# Substitutions at the interface of a minibinder with alpha-ribazole phosphatase

The target was alpha-ribazole phosphatase from Bacteroidota.

Target sequence: MEIHVIRHTRLIEGLNKCYGQSDIPVADSFQADAAEIKKLLQLPYDAVFCSPSKRCLMLSEELNLVEINIEPALKEMHFGSWENQSWDDIDRNQLEKWCNDFVNVRPPNGENLRDVYDRVINFIIDLKSKNYNKVLIITHAGVIRCIHAFFNNIALHEIFDIPVGFNEIFIYNT

Starting binder sequence: HVKYNDMSPRAKELFFEAMILFIMVMRKAPHPLGLTQDQMDKKARELIKEAKAVNAIDKARENQ

Co-folded model of the target and the binder:
């Protein structure tokens, strides 16, 4: 099975507020970015899986993809109570504990990196049990880092060393 | 594997800044100096590389 993975397009520049996990407007370059991504696609795909985030769904629509499977496991990391706080309001000691072990330390009511990795890799394992030849996944940078780490045996504490740009395609053979 | 708590003070400052930038990127939070999402991500990765290099230098000096 070939697993092709893309990130949503660039978001608006100069964000003046925190949006959390949802409803962030795409950049004015959206049409051009989607056109660049379309050139990278290797159609046809047997199935398409998309994060439920609006920025991912908008890209899937712009690419004229059909039979989109909305998959909650493809959501970006959830930062819990940190999602809507100013950095001045977050306890410095909690942030430093997270820096020391973001693999296992959770923001209050949030996900650690292990939680994200497990839900993403459980999805990948389930996907591998199906008789697809080629699939497309539309998701976020954090999820792509997890998929890349799984296929390349990269330790989770090194996850942020994995570069994930915009207008790129990642291909994994299984 | 070098944990944050085991880094030199200079390396800790660099690594902490990098991690805050990654959280800002993932939360889509605004940067106080107006950096874009792309600029914050690039700066964060550069700071991680610098933190590792500074830590190696500082650890070598501690063993002298």
């Amino acid at each position: 099975m070939e697993i092709h993975v893309i990130r949503h397009t660039r978001l608006i520049e100069g964000l003046n507020k925190c949006y959390g996990q949802s409803d962030i407007p795409v950049a004015d370059s959206f049409q051009a970015d989607a056109a660049e991504i379309k050139k990278l696609l290797q159609l046809p795909y047997d199935a398409v899986f998309c994060s439920p985030s609006k920025r991912c769904l908008m890209l899937s629509e712009e690419l004229n993809l059909v039979e989109i499977n909305i998959e909650p496991a493809l959501k970006e990391m959830h930062f819990g109570s940190w999602e809507n706080q100013s950095w001045d309001d977050i306890d410095r000691n909690q942030l430093e504990k997270w820096c020391n072990d973001f693999v296992n330390v959770r923001p209050p009511n949030g996900e650690n990196l292990r939680d994200v990795y497990d839900r993403v890799i459980n999805f990948i394992i389930d996907l591998k049990s199906k008789n697809y030849n080629k699939v497309l996944i539309i998701t976020h940078a954090g999820v792509i880092r997890c998929i890349h780490a799984f296929f390349n045996n990269i330790a989770l504490h090194e996850i942020f060393d994995i570069p994930v740009g915009f207008n790129e395609i990642f291909i994994y053979n299984t | 594997h070098v944990k944050y708590n085991d880094m030199s003070p200079r390396a800790k400052e660099l690594f902490f800044e990098a991690m805050i930038l990654f959280i800002m990127v993932m939360r889509k939070a605004p940067h106080p100096l107006g950096l874009t999402q792309d600029q914050m991500d690039k700066k964060a990765r550069e700071l991680i590389k610098e933190a590792k290099a500074v830590n190696a230098i500082d650890k070598a000096r501690e063993n002298q």

All structures described here, and every gain, loss or absence of change, were computed rather than measured.

## The binder's N-terminal loop and helices

Trial 1 introduced p.Asn5Phe/p.Asp38His into the starting design, the first template, and predicted affinity was much lower. In the template, Asn5 lay against target Asn100 and made a backbone hydrogen bond to it, while Asp38, in the second helix, formed a salt bridge with target Arg10 and touched target Phe166. The variant could not be placed reliably. Added bulk at position 5 or the loss of charge at position 38 may have been responsible.

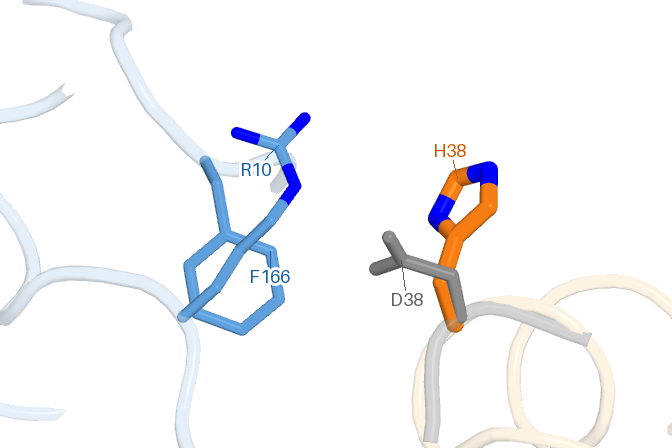
The p.Asp38His substitution overlaid on the template's pose near target Arg10 and Phe166, with the old side chain in gray, the new one in orange and target residues in blue. Dashes in these pictures mark polar contacts in a single prediction; the text goes by what most predictions agree on, which may be fewer bonds.

In trial 2, p.Arg27Ile/p.Pro30Ala left predicted affinity about the same, and the template was kept. Ile27, in the first helix, preserved the packing against target Phe79, Glu83 and Trp87 but lost the arginine's hydrogen bonds to the backbone of target Trp82, Glu83 and Gln85. In the loop between the helices, Pro30 had rested on target Leu15, Asn16 and Lys17, whereas Ala30 only grazed Leu15. These losses carried no evident net cost.

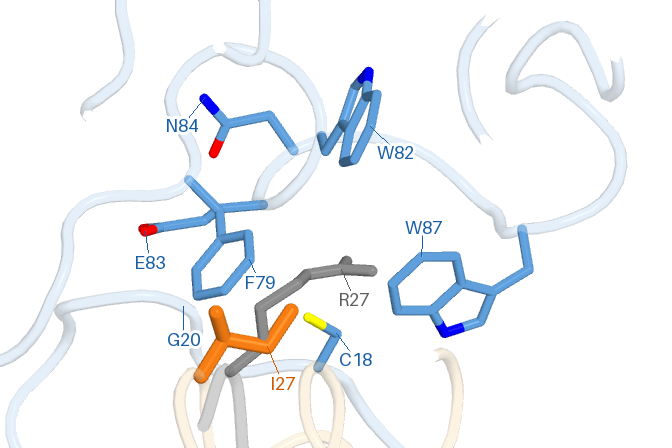
The p.Arg27Ile substitution with target Phe79, Trp82, Glu83 and Trp87.

Trial 3 tested p.Ile20Met/p.Asp38Glu, which increased predicted affinity and became the template. Both residues kept their partners: Met20, in the first helix, lay against target Trp87 and Leu95, and Glu38 paired with target Arg10 and touched target Phe166. Longer, more flexible side chains of similar chemistry may have reached these partners more comfortably, although the trial did not separate their contributions.

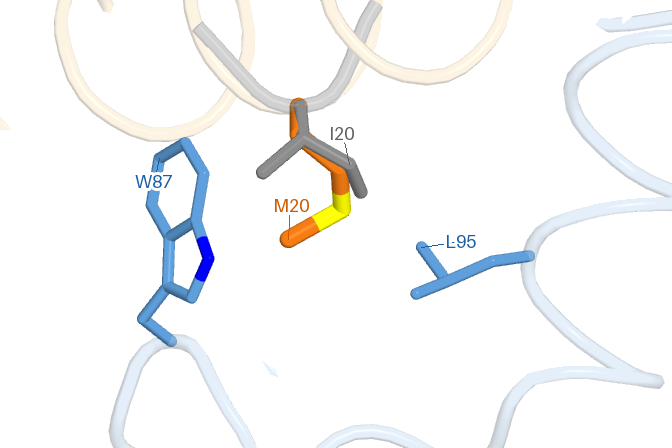
The p.Ile20Met substitution with target Trp87 and Leu95.

The calculation strongly disfavored p.Met19Lys/p.Pro30Lys in trial 4. Met19, in the first helix, had occupied a hydrophobic patch formed by target Trp98, Cys99, Phe102 and Phe160, while Pro30 now only brushed target Lys17. No dependable binding arrangement emerged for the variant. Burying a charge in that patch would probably be costly, but a lysine near target Lys17 could also have contributed.

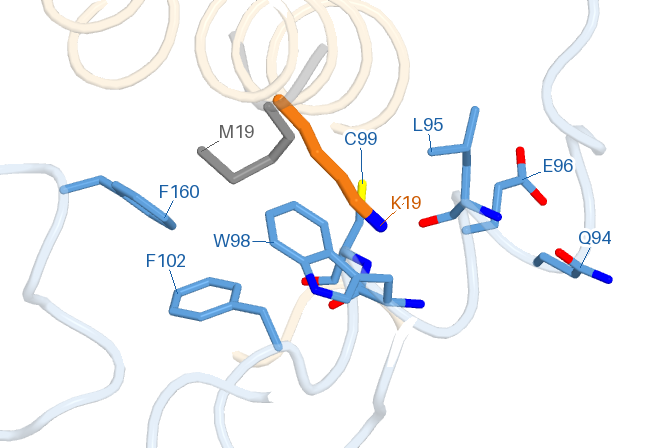
The p.Met19Lys substitution overlaid on the template's pose among target Trp98, Cys99, Phe102 and Phe160.

## The connecting loop and other polar contacts

With p.Lys28Asp in trial 5, predicted affinity was higher, and the substitution was carried forward. Lys28, in the connecting loop, had touched target Leu11 and Ile24 while holding its positive charge near target Arg55. Asp28 stayed against Leu11 and formed a salt bridge with Arg55. Exchanging repulsion for attraction was the likely source of the gain.

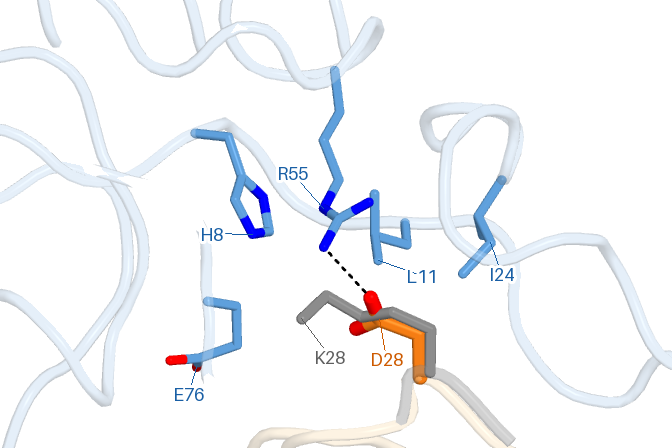
The p.Lys28Asp substitution with target Leu11, Ile24 and Arg55.

Trial 6 combined p.Val25Glu/p.Arg27Tyr, and predicted affinity decreased sharply. Val25, in the first helix, had scarcely reached target Arg7, whereas Glu25 formed salt bridges with target Arg7 and Arg145. Tyr27 kept the arginine's contacts with target Phe79 and Glu83, hydrogen-bonded to Glu83 and reached target Gln21. Binder Arg45 also gained hydrogen bonds to the target backbone, while binder Lys3 left target Asn100. The mostly enriched contacts did not explain the decline, and the variant was discarded.

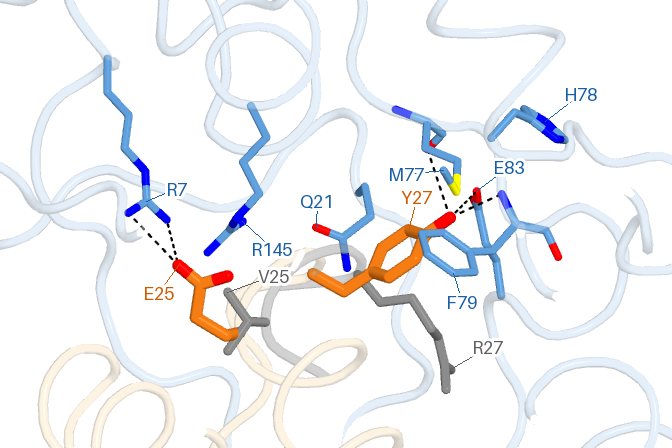
The p.Val25Glu/p.Arg27Tyr substitutions with target Arg7, Gln21, Phe79, Glu83 and Arg145.

For p.Asn5Thr in trial 7, predicted affinity was lower. Thr5 retained the packing and backbone hydrogen bond to target Asn100 and added a further hydrogen bond to it. However, binder Lys3 lost contact with that residue, and binder Met20 with target Trp87. The branched side chain may have shifted the binder enough to outweigh the local gain, and Asn5 was retained.

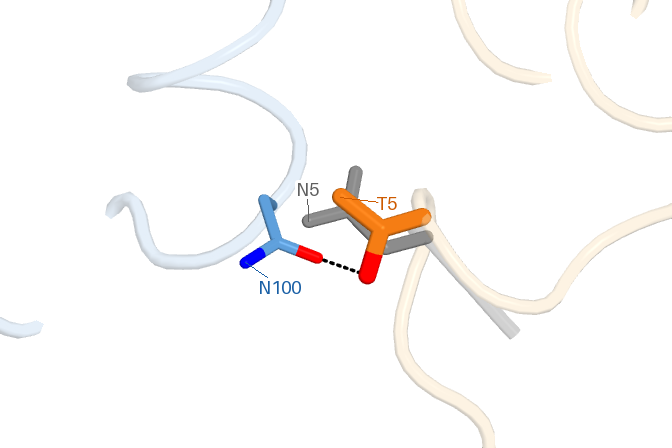
The p.Asn5Thr substitution with target Asn100.

In trial 8, p.Pro30Tyr/p.Glu38Lys was disfavored by the calculation. Where the proline had made little contact, Tyr30 spread across target Ile12, Glu13, Leu15 and Ile24. Lys38 had no lasting partner, giving up both the salt bridge with target Arg10 and the contact with target Phe166. Charge reversal beside an arginine was a plausible cause, although the tyrosine was not tested alone.

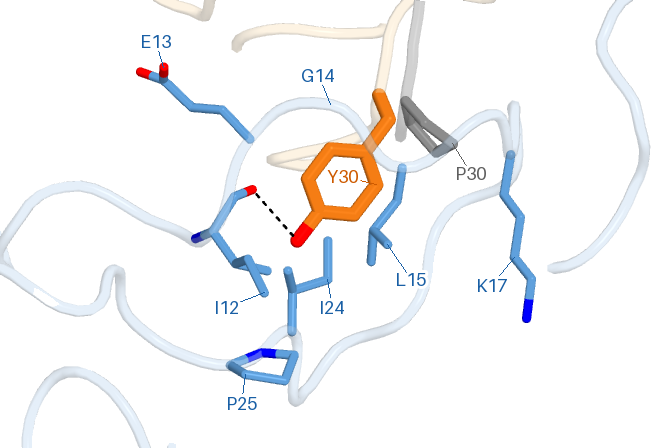
The p.Pro30Tyr substitution with target Ile12, Glu13, Leu15 and Ile24.

Predicted affinity was essentially unchanged by p.Thr36Glu in trial 9, and the template stood. Both the old and new loop residues rested against target Glu13. The added negative charge brought no apparent penalty, perhaps because the carboxylates could point apart into solvent.

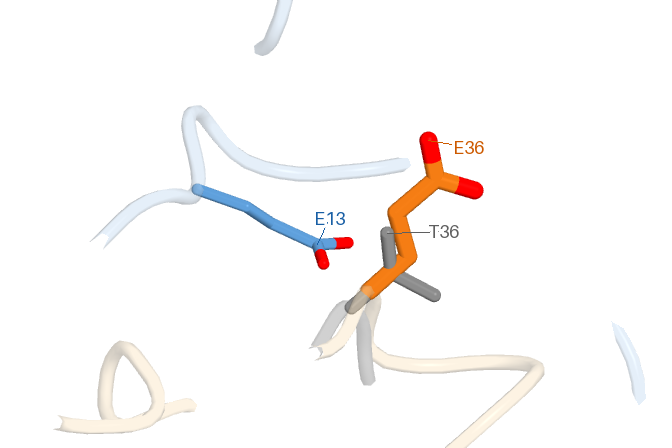
The p.Thr36Glu substitution with target Glu13.

## The N terminus and the first helix

Trial 10 introduced p.His1Tyr, which was neutral in the calculation and was not adopted. The tyrosine lay against target His157, as the histidine had, suggesting that either ring could supply this terminal contact.

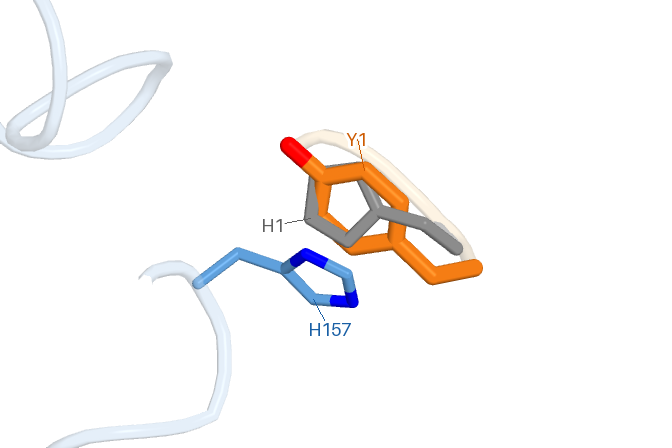
The p.His1Tyr substitution with target His157.

With p.Tyr4Ala/p.Thr36Ile in trial 11, predicted affinity was far lower. Tyr4 had covered target Glu96, Cys99 and Asn100 and made a backbone hydrogen bond to Asn100, while Thr36 had touched only target Glu13. The variant's position on the target was uncertain. Since position 36 had tolerated glutamate, removal of the tyrosine ring seemed the likelier cause, though this was not isolated.

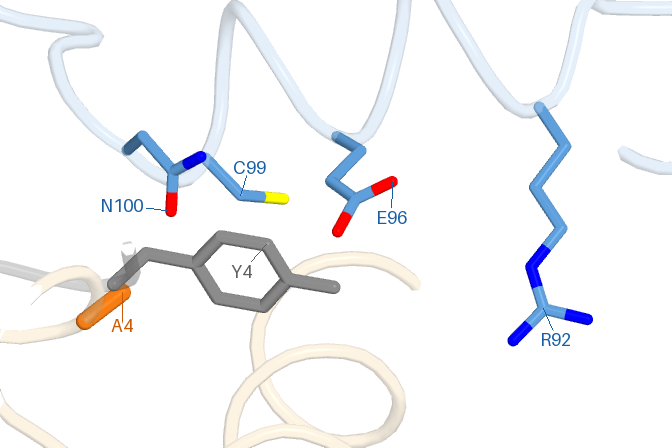
The p.Tyr4Ala substitution with target Arg92, Glu96, Cys99 and Asn100.

Trial 12 paired p.Phe16Gln/p.Arg27His and produced a large decrease in predicted affinity. Phe16, in the first helix, had spanned target Arg92, Leu95, Glu96 and Cys99, but Gln16 reached only Leu95. His27 kept the contacts with target Phe79 and Glu83. Binder Asn5 gained a hydrogen bond to target Asn100, but binder Tyr4 lost its backbone bond there and binder Lys3 moved away. Reduced coverage of this target helix may have contributed.

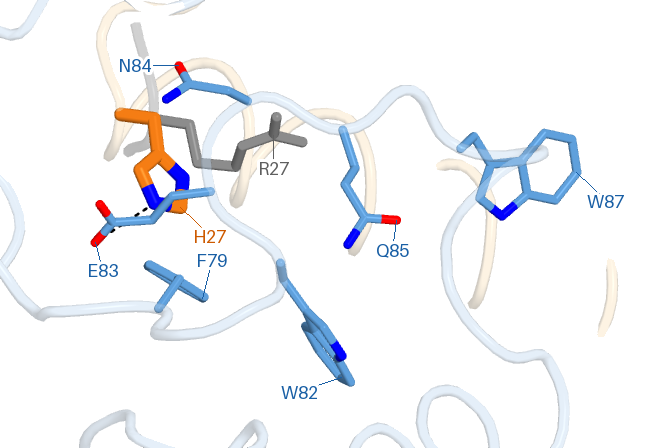
The p.Arg27His substitution with target Phe79, Trp82, Glu83 and Trp87.

In trial 13, p.Arg27Asn alone lowered predicted affinity. Asn27 stayed against target Phe79 but left target Glu83, instead touching target Cys18 and Trp87 and hydrogen-bonding to the backbone of target Tyr19 and Gly20. Among wider rearrangements, binder Lys3 paired with target Asp101, while binder Met20 left target Trp87 and binder Thr36 left target Glu13. The shorter side chain may have seated the helix less well, and Arg27 was retained.

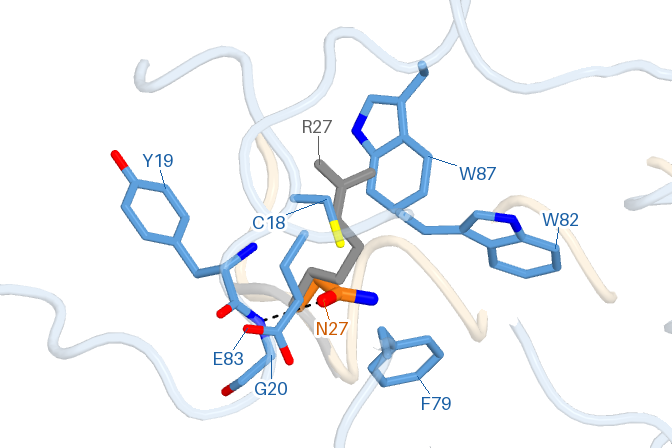
The p.Arg27Asn substitution with target Cys18, Tyr19, Gly20, Phe79 and Trp87.

## The target surfaces around Phe160 and Glu96

The calculation favored p.Phe22His/p.Arg45His in trial 14, and this variant became the template. His22, in the first helix, lay against target Phe160 as the phenylalanine had. His45, in the second helix, only skimmed target Phe160 and Asp161, much like the arginine. Binder Met26 gained a contact with target Glu76. Arg45 had been near target Arg145 in the starting design, so reduced repulsion was possible, but the contacts offered no clear explanation and neither substitution could be credited alone.

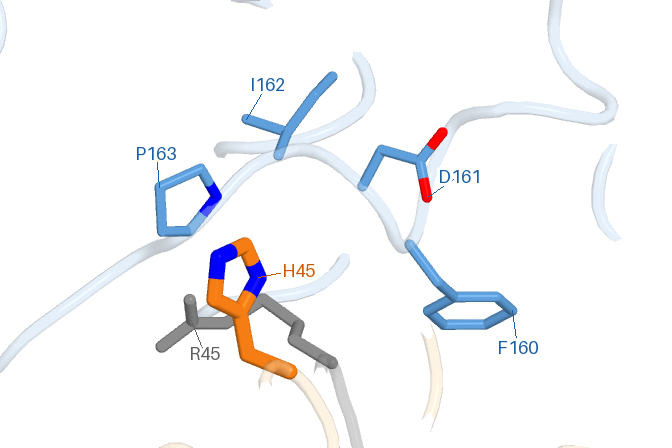
The p.Arg45His substitution with target Phe160, Asp161, Ile162 and Pro163.

In trial 15, p.Phe16Arg increased predicted affinity and was carried forward. Arg16 preserved the packing against target Arg92, Leu95 and Cys99 and formed a salt bridge with target Glu96, which apparently outweighed its proximity to the positive Arg92. Unlike glutamine, it combined broad coverage with a complementary charge. Elsewhere, binder Asn5 gained a hydrogen bond to target Asn100, and binder Glu17 and Met20 reached target Trp87 and Ile90, respectively. Binder Tyr4 lost a hydrogen bond to Glu96, and binder Lys3 left Asn100.

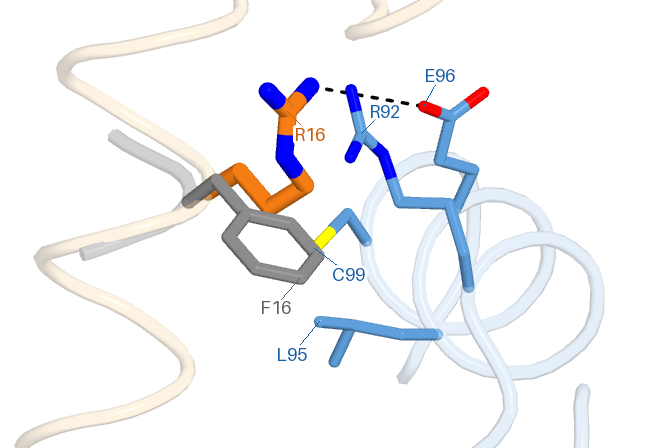
The p.Phe16Arg substitution with target Arg92, Leu95, Glu96 and Cys99.

Predicted affinity was lower with p.Asp41Tyr in trial 16. Asp41, in the second helix, had formed a salt bridge with target Arg7. Tyr41 instead lay against target Val164 and hydrogen-bonded to its backbone. Binder Met26 reached target Met77, but binder Tyr4 lost its backbone bond to target Asn100. The new contacts apparently did not compensate for removing an acid from a basic region, and Asp41 was kept.

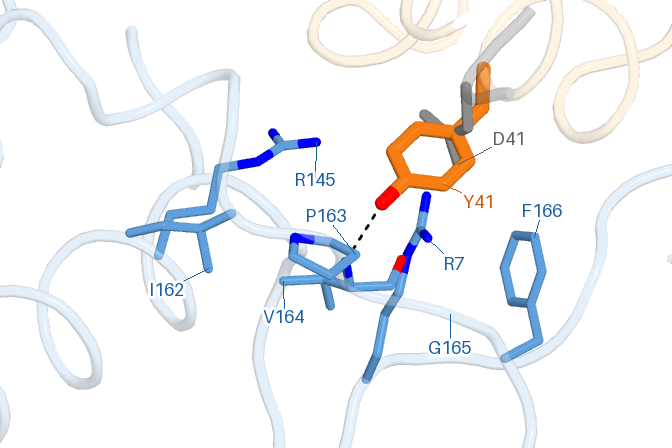
The p.Asp41Tyr substitution with target Arg7, Arg145 and Val164.

## The target's aromatic surface and its margins

Trial 17 tested p.His1Leu/p.Arg27Ile, and predicted affinity decreased markedly. Leu1 still touched target His157 but lost the hydrogen bond that His1 made in this template. Ile27 kept target Phe79 and Glu83 as neighbors, but lost the contact with target Trp82 and the hydrogen bonds to the backbone of target Trp82, Glu83 and Gln85. Binder Tyr4, Glu17 and Met20 also lost interactions. Because Ile27 had been tolerated in trial 2, the decline may have reflected Leu1, the different template or the combination.

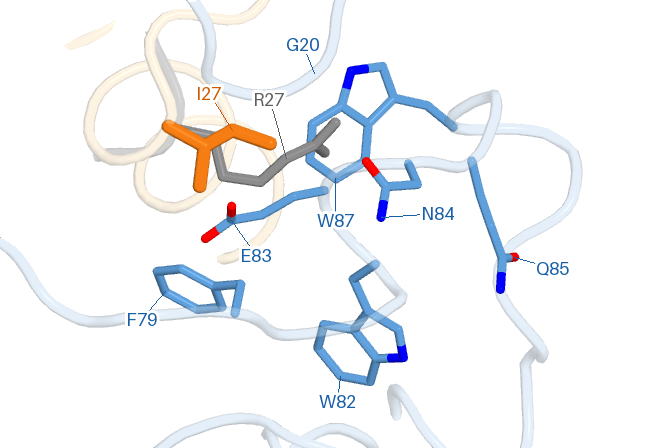
The p.Arg27Ile substitution with target Phe79, Trp82, Glu83, Gln85 and Trp87.

In trial 18, the reversion p.Met20Ile was strongly disfavored by the calculation. Met20 had contacted target Trp87 and Ile90, whereas Ile20 contacted Trp87 and target Leu95. Binder Arg16 lost its packing against target Cys99, although binder Tyr4 regained its hydrogen bond to target Glu96. This isolated substitution supported methionine in this template, perhaps because an unbranched chain fitted better beside the tryptophan.

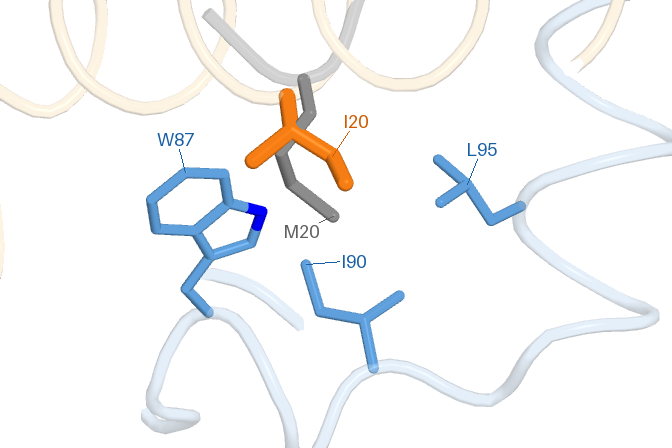
The p.Met20Ile substitution with target Trp87, Ile90 and Leu95.

With p.Met19Leu/p.Arg27Glu in trial 19, predicted affinity was much lower, and the template was retained. Leu19 kept the methionine's hydrophobic partners. Glu27 stayed against target Phe79 and Glu83 and bonded to the Glu83 backbone, but lost the arginine's bonds to the backbone of target Trp82 and Gln85. Binder Tyr4, Phe15 and Arg16 also lost contacts along the target helix from Arg92 to Asn100. An acid beside Glu83 or a branched residue at position 19 could each have disturbed the fit.

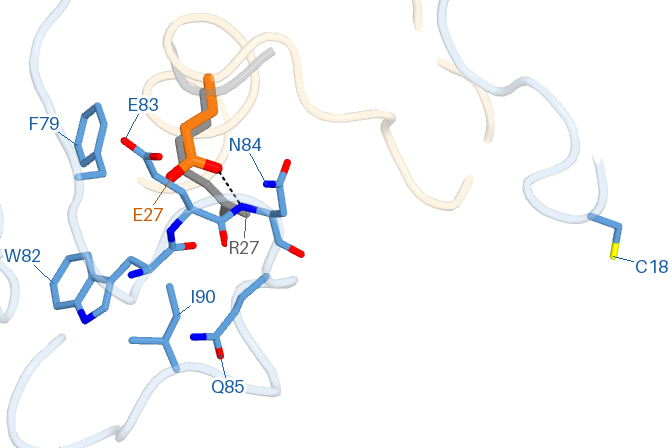
The p.Met19Leu/p.Arg27Glu variant at position 27, with target Phe79, Trp82, Glu83 and Gln85.

## The interface as a whole

The best design was the template established in trial 15, carrying p.Phe16Arg/p.Ile20Met/p.Phe22His/p.Lys28Asp/p.Asp38Glu/p.Arg45His. Its predicted affinity was much higher than that of the starting design, and its interface was modelled with confidence.

Final binder sequence: HVKYNDMSPRAKELFREAMMLHIMVMRDAPHPLGLTQEQMDKKAHELIKEAKAVNAIDKARENQ

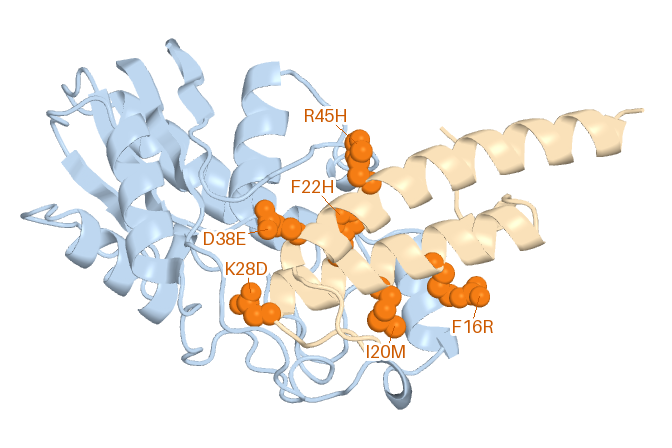
The final complex, with the target in pale blue, the binder in pale orange and the side chains that differ from the start as orange spheres.

The predictions favored a binder whose first helix laid nonpolar side chains on the target's aromatic surface: Met19 against target Trp98, Phe102 and Phe160, Met20 against target Trp87 and Ile90, and the unvaried Ile23 and Met26 against target Phe79. Around this core they favored complementary charges, with binder Arg16 facing target Glu96 and binder Asp28, Glu38 and Asp41 facing target Arg55, Arg10 and Arg7, respectively. Single substitutions supported the choices at binder positions 16, 20, 28 and 41, while the evidence for positions 19 and 38, and for the histidines at 22 and 45, came only from pairs.

The predictions also favored keeping binder Tyr4 and Asn5 against target Asn100, and binder Arg27 beside the target backbone from Trp82 to Gln85, where no variant with a replacement improved on its template. Binder positions 1 and 36 tolerated tyrosine and glutamate, respectively. The changes to avoid were lysine at position 28, isoleucine at 20, threonine at 5, asparagine at 27 and tyrosine at 41, and, less certainly, a charge at 19, a small residue at 4 or loss of the acid at 38. Additional hydrogen bonds or salt bridges did not by themselves ensure higher predicted affinity.